The target is a long-chain-fatty-acid–CoA ligase from a teleost fish, possibly only one domain of it. Enzymes of this family activate fatty acids by joining them to coenzyme A. The binder is a nanobody, a single antibody domain that reaches its target mostly through three loops, CDR1, CDR2 and CDR3.

Target sequence: MEGENVATNEVTDILITVDCIEEANVYGVKVPGHEGRIGMAAVKLKDGHEFDGSDTYECVKTSLPIYARPRFIRIQNSLALTGTFKKIKAKLAEDGFNPATIHDPLYILDENKGYIPMTQEMYDSISSGRVRL

Starting nanobody: QVQLVETGGGLVQPGGSLKLSCAASGSLGDDYALGWYRQAPGKQRELVATMLGSLPRISEDSVKGRFTISRDNAKNTVYLQMNSLKPEDTAVYYCNAVKIWDEELNYWGQGTQVTVSS

Folding the sequences together gives this model.
């Protein structure tokens, strides 16, 4: 039970209640200018479903406090099963949230629209410090 | 560094009540998950209750309806109200704080003994 984080387990449990989501791995990523890490989730969708950013946000908003809500979502068709659980999350955290280097679809949380597609311009603004998350 | 100090443990008869307190030496933001764990002799430590921001959750089925977790942000303190205590609740109770997205920032108190006995 060493190193287990009950908070990230609760976030995972909430995410898998979303209709389109089959599985999730949650982790923290470093964001320039931000003290500490910001939440991110790698999500596998159920067969035949597309990601529903509005529905996902409604679930997260009603079930989790602001600081426990993933700010970024990465869609993976198959969550990595090779290696240990710890190594998988460490690699995901190292990958970060840069759409130039991550070829999976990426989403960012917008307070009005829910999870919307991440653009390179959004990433650049965040990493340069012009936008504070 | 954050230090956590549990108080409020002791000896109580079955059916009695205790309120545990966990005081933090520094300010814990809402981005910390707070929890109460317990460990009975010879058993693994088990999660009893969590507080994620201001959202409480009782994680152990055997204490649902009897235990309540609460938080006072002004005092940097989390509480575990334990009612209708049973001998099987006897354990060392530990307070834990972990920063939600920075899992290496994980702090434990020293524990406080709760003994429920005639």

Both chains are numbered sequentially from their first residue. The modeled complexes supply everything here, the binding outcomes as well as the contacts: all of it is prediction, and none of it is measurement.

The site centers on a target helix near the N-terminus, running from about Gly3 to Ile14. It shows small and greasy residues (Val6, Ala7, Val11) beside an acidic one, Glu10. Next to it lie two strands, around Val26 to Gly28 and Ile38 to Met40, a loop carrying Gly36 and Arg37, and a segment from Ser63 to Pro70 that includes Tyr67 and Ala68.

### Variant 1: serine in place of Asp102

Asp102 sits in the binder's CDR3. It rests against target Gly36 and Arg37, and its side chain hydrogen-bonds to the backbone of Arg37.

In this variant, the interaction with the target is predicted to be weakened, so Asp102 stays. Ser102 keeps the hydrogen bond but loses the packing, and the binder's Glu104 forms a new salt bridge with Arg37. Serine is smaller and uncharged, which probably suits a spot beside a positive arginine less well.

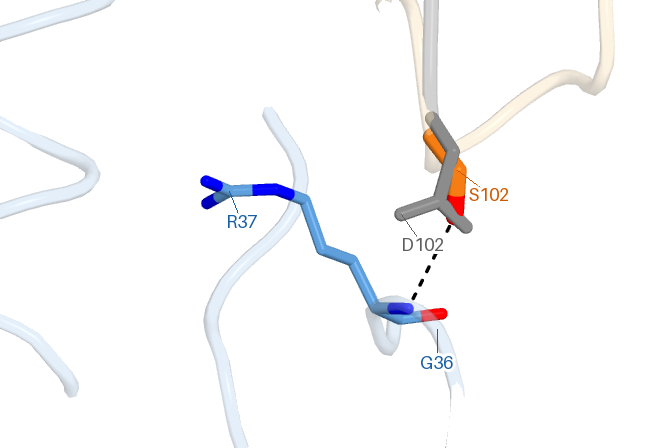
Serine in place of the binder's Asp102 near target Gly36 and Arg37, with the old side chain gray, the new one orange and the target blue. Only one of the repeated predictions is pictured each time, with dashes for its possible hydrogen bonds; the text follows the consensus of the predictions, so the two can differ.

### Variant 2: methionine in place of Trp101 and of Asp102

Trp101, also in CDR3, lies against a broad patch of the target: Thr8, Val11, Val26, Tyr27, Gly28, Arg37, Ile38, Gly39 and Ala68. It also hydrogen-bonds to the backbone of Tyr67. Asp102 has the contacts described above.

The predicted binding call for this pair against the target is a loss, and neither change is kept. Met101 reaches only Val26 and Gly39, while Met102 still packs against Gly36 and Arg37 without the hydrogen bond. Methionine is smaller than tryptophan and lacks its ring, a likely handicap in so wide a patch, but the pair does not show how the cost divides.

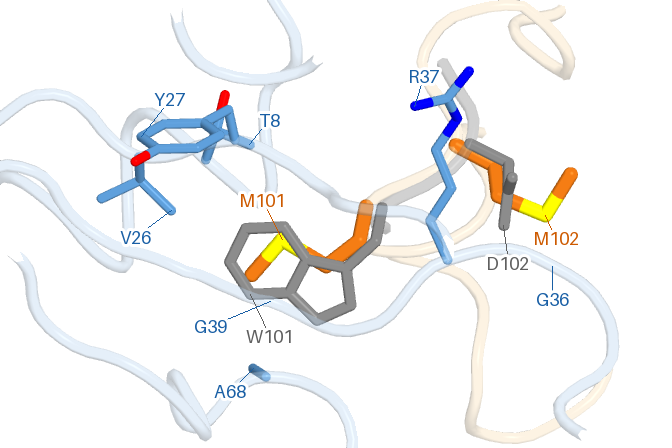
Methionines in place of the binder's Trp101 and Asp102, with target Thr8, Val26, Tyr27, Gly36, Arg37, Gly39 and Ala68.

### Variant 3: aspartate in place of Trp101

This change takes Trp101 alone, with the same broad set of contacts at stake.

With the best design so far as the baseline, aspartate is predicted to lower affinity for the target by a large margin. Trp101 remains. The model finds no reliable placement for Asp101. A small, charged side chain is probably a poor substitute for a large aromatic one among mostly nonpolar neighbors.

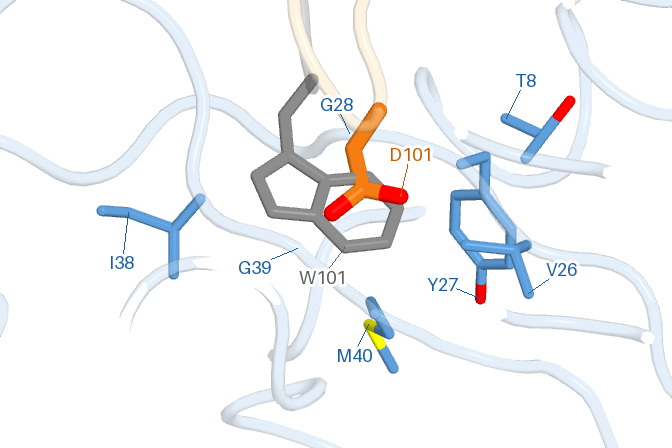
Aspartate in place of the binder's Trp101, with target Thr8, Val26, Tyr27, Gly28, Ile38, Gly39 and Met40.

### Variant 4: histidine in place of Ala33

Ala33 is in CDR1 and touches only Ala7 on the target helix.

In this variant, the interaction with the target is predicted to be strengthened, and His33 is carried forward. It packs against Val6, Ala7 and Glu10 and hydrogen-bonds to Glu10. The likely reason is that histidine is large enough to cover more of the helix and polar enough to pair with its acidic residue.

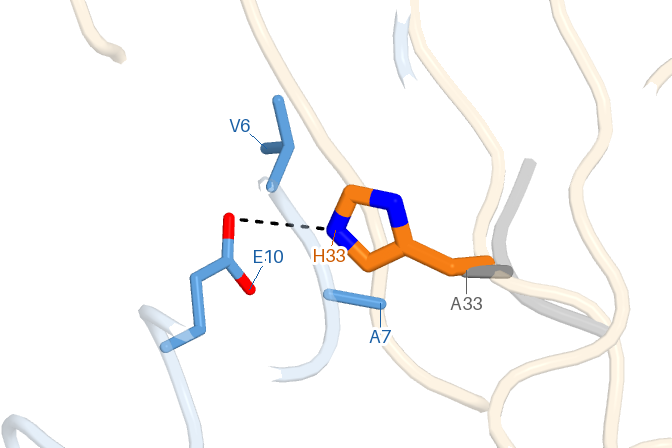
Histidine in place of the binder's Ala33, with target Val6, Ala7 and Glu10.

### Variant 5: leucine in place of His33

His33 now packs against Val6, Ala7 and Glu10, with its hydrogen bond to Glu10.

The predicted binding call for leucine against the target is a loss, so His33 stays. Leu33 packs against the same three residues but makes no hydrogen bond. Since the packing partners are unchanged, the missing polar contact with Glu10 is the probable cost.

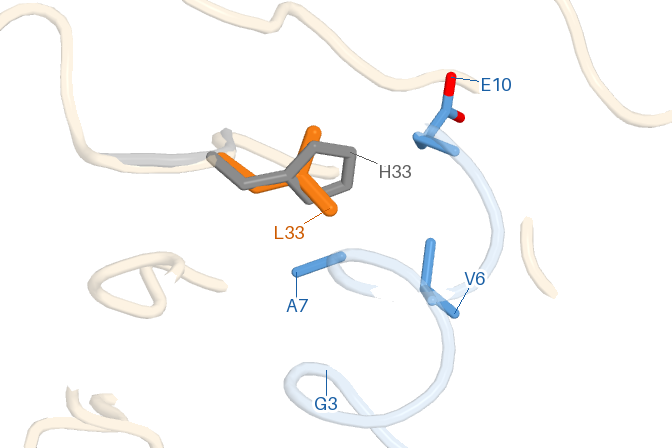
Leucine in place of the binder's His33, with target Gly3, Val6, Ala7 and Glu10.

### Variant 6: tryptophan in place of His33 and of Leu52

His33 has the contacts just described. Leu52, in CDR2, packs against target Pro65 and Ala68.

With the best design so far as the baseline, the pair is predicted to lower affinity for the target, and both changes are dropped. Trp33 touches Val6 and Ala7 but loses Glu10. Trp52 gains Ala7 and Glu10, including a hydrogen bond to Glu10, while the binder's Thr50 gives up its own hydrogen bond there. The pair alone cannot say which tryptophan is responsible.

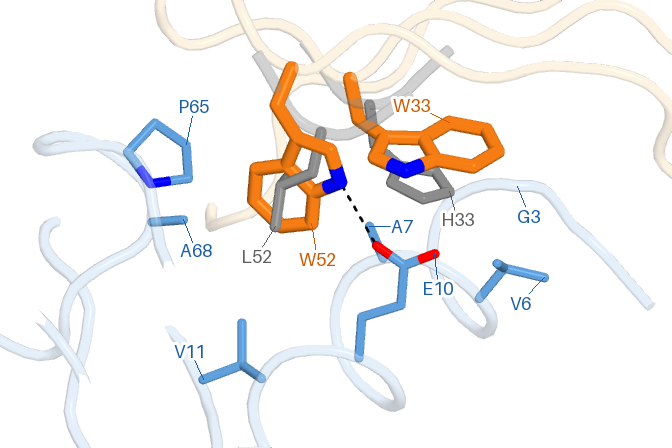
Tryptophans in place of the binder's His33 and Leu52, with target Gly3, Val6, Ala7, Glu10, Val11, Pro65 and Ala68.

### Variant 7: tryptophan in place of Leu52

Here Leu52 changes alone, starting from its packing on Pro65 and Ala68.

In this variant, the interaction with the target is predicted to be preserved, with no clear difference either way, so Leu52 is kept. Trp52 packs against Ala7, Val11, Pro65, Tyr67 and Ala68 and hydrogen-bonds to Glu10. These extra contacts bring no predicted benefit, and the model does not show why. The result does suggest that Trp33 accounts for most of the loss in the previous pair.

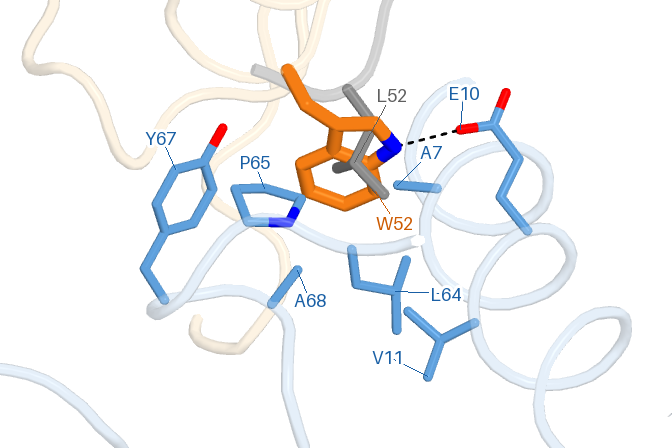
Tryptophan in place of the binder's Leu52, with target Ala7, Glu10, Val11, Leu64, Pro65, Tyr67 and Ala68.

### Variant 8: asparagine in place of Ile58, histidine in place of Glu103

Ile58, in CDR2, has no steady contact with the target. Glu103, in CDR3, lies against target Glu4.

The predicted binding call for this pair against the target is a gain, and both changes are carried forward. Asn58 packs against Glu10 and hydrogen-bonds to it. His103 still packs against Glu4, and replacing an acidic side chain there probably eases a clash of like charges. The binder's Arg57 loses its salt bridge with Glu10 but gains packing on Ile14. How much each change contributes is unknown.

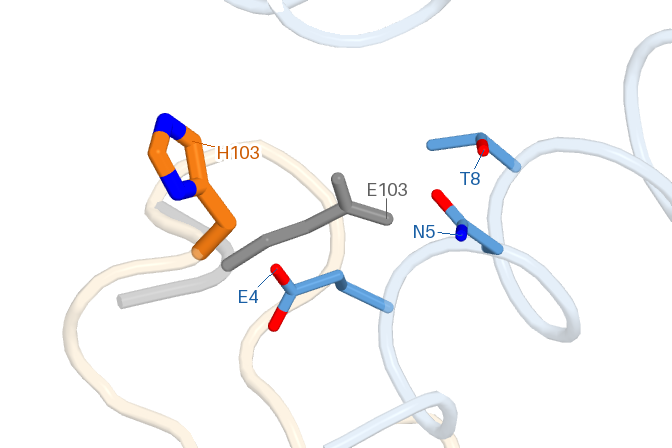
Histidine in place of the binder's Glu103, with target Glu4, Asn5 and Thr8.

### Variant 9: lysine in place of Leu55, glutamate in place of Asp102

Leu55, in CDR2, makes no steady contact. Asp102 packs against Gly36 and Arg37 and hydrogen-bonds to the backbone of Arg37.

With the best design so far as the baseline, this pair is predicted to keep affinity for the target about where it is, and neither change is adopted. Lys55 also finds no steady contact. Glu102 reproduces every contact of Asp102, as might be expected of a side chain with the same charge and only slightly greater length.

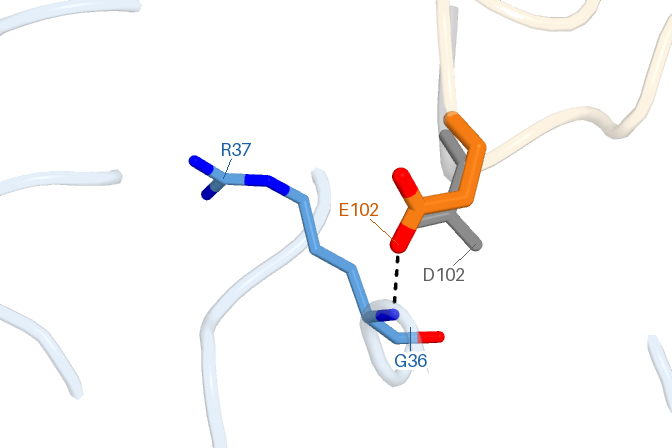
Glutamate in place of the binder's Asp102, with target Gly36 and Arg37.

### Variant 10: threonine in place of Asp31, lysine in place of Arg57

Asp31, in CDR1, packs against target Tyr67. Arg57, in CDR2, packs against Glu10 and Ile14 and hydrogen-bonds to the backbone of Ser63.

In this variant, the interaction with the target is predicted to be preserved, and the best design so far stands. Thr31 still touches Tyr67. Lys57 keeps Glu10 and the hydrogen bond to Ser63 but loses Ile14. Both lysine and arginine are long and positively charged, which probably explains how little shifts at position 57.

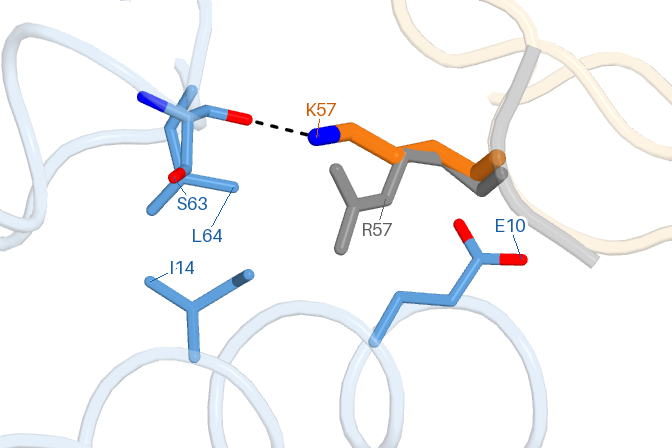
Lysine in place of the binder's Arg57, with target Glu10, Ile14, Ser63 and Leu64.

### Variant 11: phenylalanine in place of Arg57, tyrosine in place of Leu105

Arg57 has the contacts just given. Leu105, in CDR3, has no steady contact with the target.

The predicted binding call for this pair against the target is a gain, and both changes are carried forward. Phe57 packs against Glu10, Ile14 and Leu64, giving up the hydrogen bond to Ser63. Tyr105 touches nothing steadily, and Asn58 loses its contacts with Glu10. A greasy ring beside Ile14 and Leu64 is a plausible source of the gain, though Tyr105 could contribute indirectly.

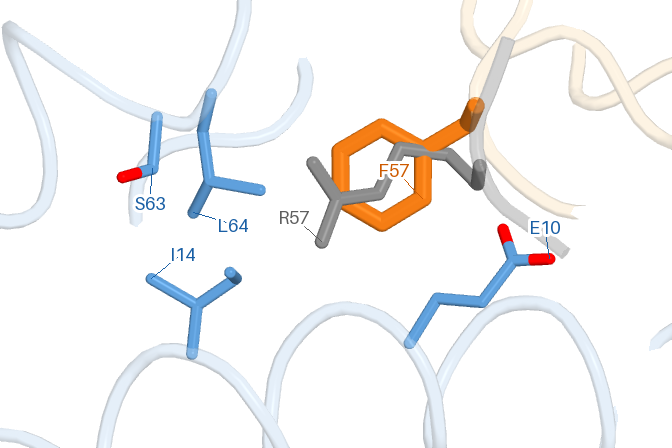
Phenylalanine in place of the binder's Arg57, with target Glu10, Ile14, Ser63 and Leu64.

### Variant 12: serine in place of Asp30, methionine in place of Asn96

Asp30, in CDR1, packs against target Tyr67. Asn96, in CDR3, has only a marginal contact with Gly3.

With the best design so far as the baseline, this pair is predicted to lower affinity for the target by a large margin, and both original residues stay. Neither new side chain settles into a dependable position in the model. The contacts do not explain so large a drop, nor which change causes it.

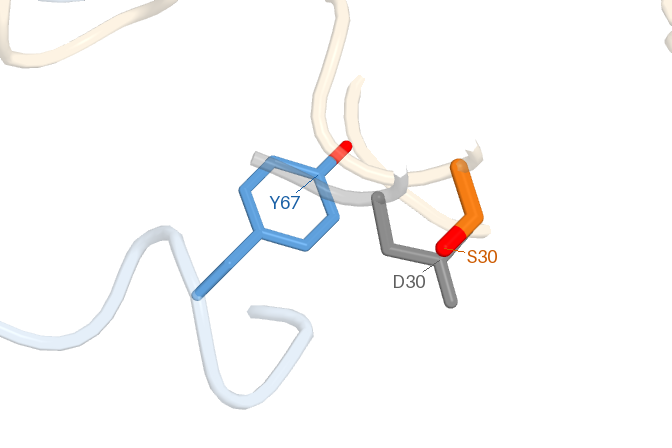
Serine in place of the binder's Asp30, with target Tyr67.

### Variant 13: methionine in place of Phe57

Phe57 packs against Glu10, Ile14 and Leu64.

In this variant, the interaction with the target is predicted to be preserved, and Phe57 remains. Met57 touches only Glu10, while the binder's His33 gains packing on Glu10 and Asn58 regains its hydrogen bond there. These contacts may offset what methionine gives up. Both side chains are large and nonpolar, so a ring does not appear essential.

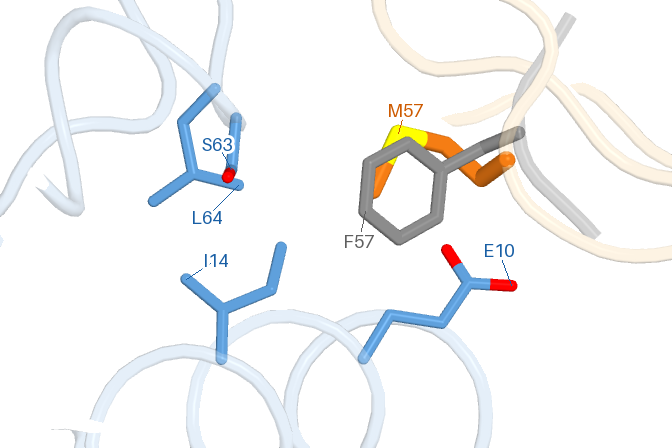
Methionine in place of the binder's Phe57, with target Glu10, Ile14, Ser63 and Leu64.

### Variant 14: arginine in place of Phe57, glutamate in place of Asp102

Phe57 has the contacts above. Asp102 now packs against Arg37 and forms a salt bridge with it.

The predicted binding call for this pair against the target is a loss, and neither change is kept. Arg57 retains Glu10 and Ile14 but not Leu64. Glu102 packs against Gly36 and Arg37 and hydrogen-bonds to the Arg37 backbone, without the salt bridge. Swapping a greasy side chain for a charged one near Leu64 may contribute, but the loss cannot be assigned to either change.

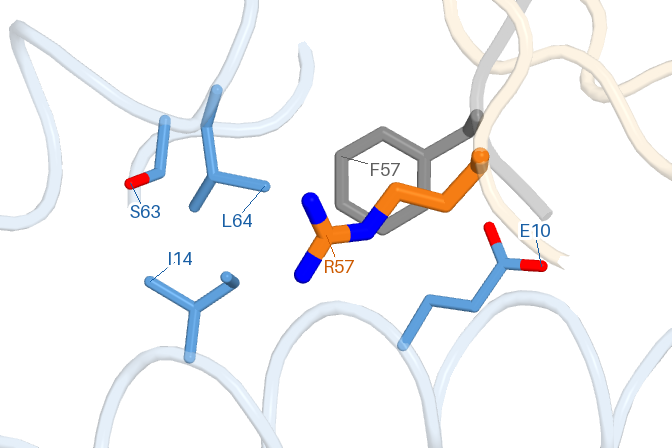
Arginine in place of the binder's Phe57, with target Glu10, Ile14, Ser63 and Leu64.

### Variant 15: valine in place of Thr50, phenylalanine in place of Leu52

Thr50, in CDR2, packs against Glu10 and hydrogen-bonds to it. Leu52 packs against Pro65 and Ala68.

In this variant, the interaction with the target is predicted to be greatly weakened, so both residues stay. Val50 makes only slight contact with Val6 and Glu10, whereas Phe52 packs against Leu64, Pro65, Tyr67 and Ala68. Valine is close to threonine in size but cannot hydrogen-bond through its side chain, a likely part of the loss.

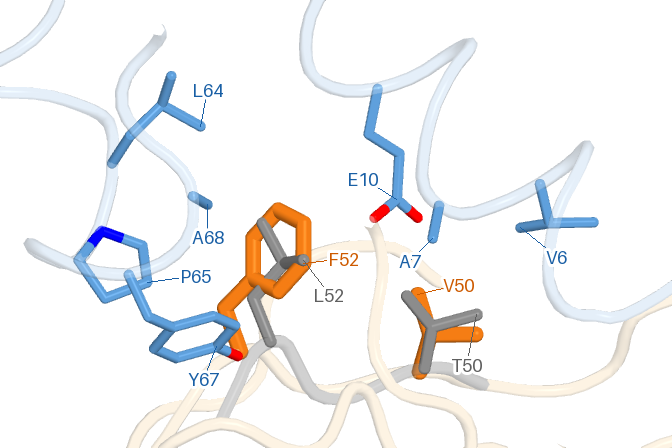
Valine and phenylalanine in place of the binder's Thr50 and Leu52, with target Val6, Ala7, Glu10, Leu64, Pro65, Tyr67 and Ala68.

### Variant 16: leucine in place of Thr50

Thr50 changes alone here, with its packing and hydrogen bond to Glu10 at stake.

With the best design so far as the baseline, leucine is predicted to lower affinity for the target by a large margin, and Thr50 is retained. Leu50 packs against Val6 and Glu10 but has no hydrogen bond, and His33 loses its hydrogen bond to Glu10 too. A nonpolar side chain probably leaves the acidic residue poorly matched.

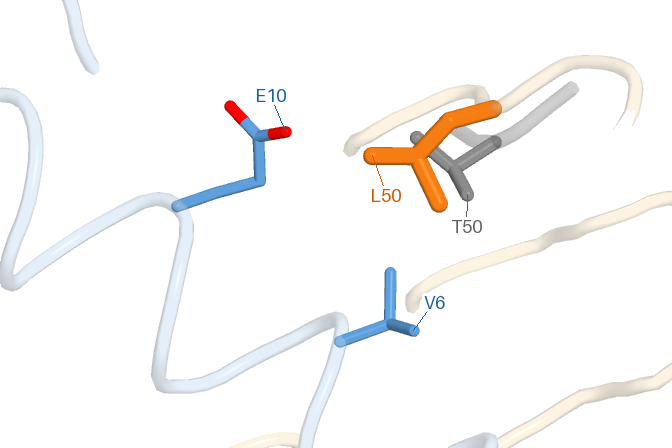
Leucine in place of the binder's Thr50, with target Val6 and Glu10.

### Variant 17: serine in place of Thr50, phenylalanine in place of Asp102

Thr50 holds Glu10 as before, and Asp102 holds Arg37 through packing and a salt bridge.

The predicted binding call for this pair against the target is a large loss, and both changes are rejected. Ser50 keeps the hydrogen bond to Glu10 but not the packing. Phe102 shifts to Glu35 and Gly36 and loses Arg37. An uncharged ring cannot replace the salt bridge, which probably matters, though the share due to Ser50 is unknown.

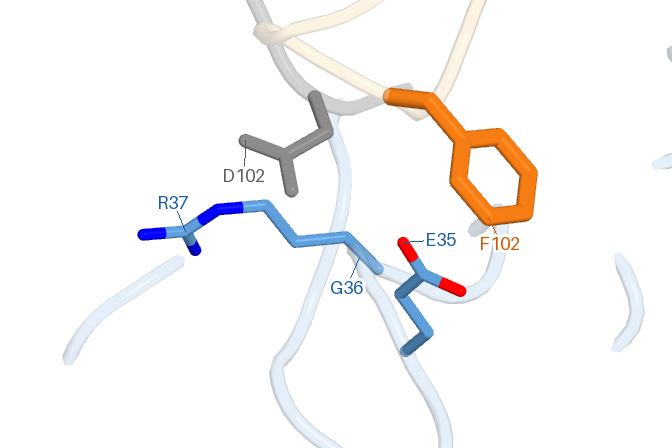
Phenylalanine in place of the binder's Asp102, with target Glu35, Gly36 and Arg37.

### Variant 18: arginine in place of His33, asparagine in place of Thr50

His33 packs against Val6 and Ala7 and hydrogen-bonds to Glu10. Thr50 also packs against and hydrogen-bonds to Glu10.

In this variant, the interaction with the target is predicted to be greatly weakened, and neither change is carried forward. Arg33 forms a salt bridge with Glu10, hydrogen-bonds to the Val6 backbone and packs against Ala7. Asn50 keeps its hydrogen bond to Glu10 but loses the packing. The listed contacts do not account for the size of the drop.

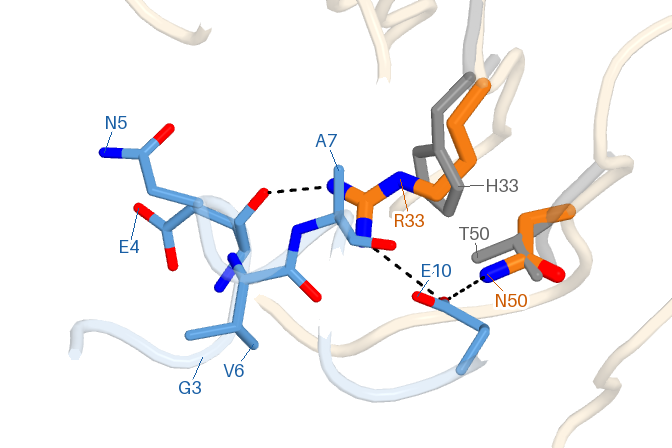
Arginine and asparagine in place of the binder's His33 and Thr50, with target Gly3, Glu4, Asn5, Val6, Ala7 and Glu10.

### The best design

The best design overall is the one reached at Variant 11. It differs from the start by His33, Phe57, Asn58, His103 and Tyr105, and its predicted binding is far better than the starting nanobody's.

Best design: QVQLVETGGGLVQPGGSLKLSCAASGSLGDDYHLGWYRQAPGKQRELVATMLGSLPFNSEDSVKGRFTISRDNAKNTVYLQMNSLKPEDTAVYYCNAVKIWDHEYNYWGQGTQVTVSS

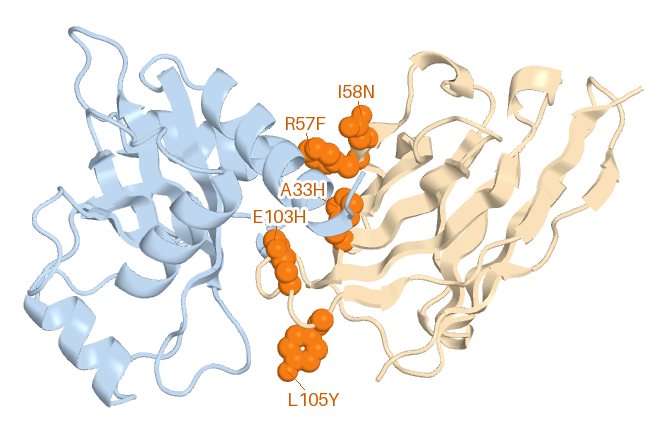
The whole complex, with the target pale blue, the binder pale orange and the side chains that differ from the start shown as orange spheres.

### What this target wants from a binder

The predictions favor a large aromatic side chain at position 101, where Trp101 covers the strands and the neighboring helix. Aspartate there is predicted to be very costly, and methionine fares poorly alongside a second change.

Glu10 favors polar partners of the right size. His33 is predicted to beat both alanine and leucine, while tryptophan and arginine do worse in pairs. Thr50 looks especially sensitive: leucine alone is predicted to cause a large loss, and valine, serine and asparagine each appear in a pair that loses heavily. A hydrogen bond to Glu10 is therefore not enough by itself.

Beside Arg37, the predictions favor an acidic side chain at position 102. Serine alone weakens the modeled interaction; glutamate is tolerated in one pair but appears in a losing one too. At position 57, near Ile14 and Leu64, phenylalanine and methionine are predicted to be equivalent, and the paired results lean against arginine. Position 52 accepts leucine or tryptophan, so more contact there is not automatically better.

The gains that came with Asn58 and His103, and with Tyr105, remain shared with their partner changes. Asp30 and Asn96 are best not replaced together by serine and methionine, though which of them matters is unresolved. Overall, the predictions favor keeping Trp101, Thr50 and Asp102, matching Glu10 with His33, and avoiding nonpolar replacements at positions 33 and 50.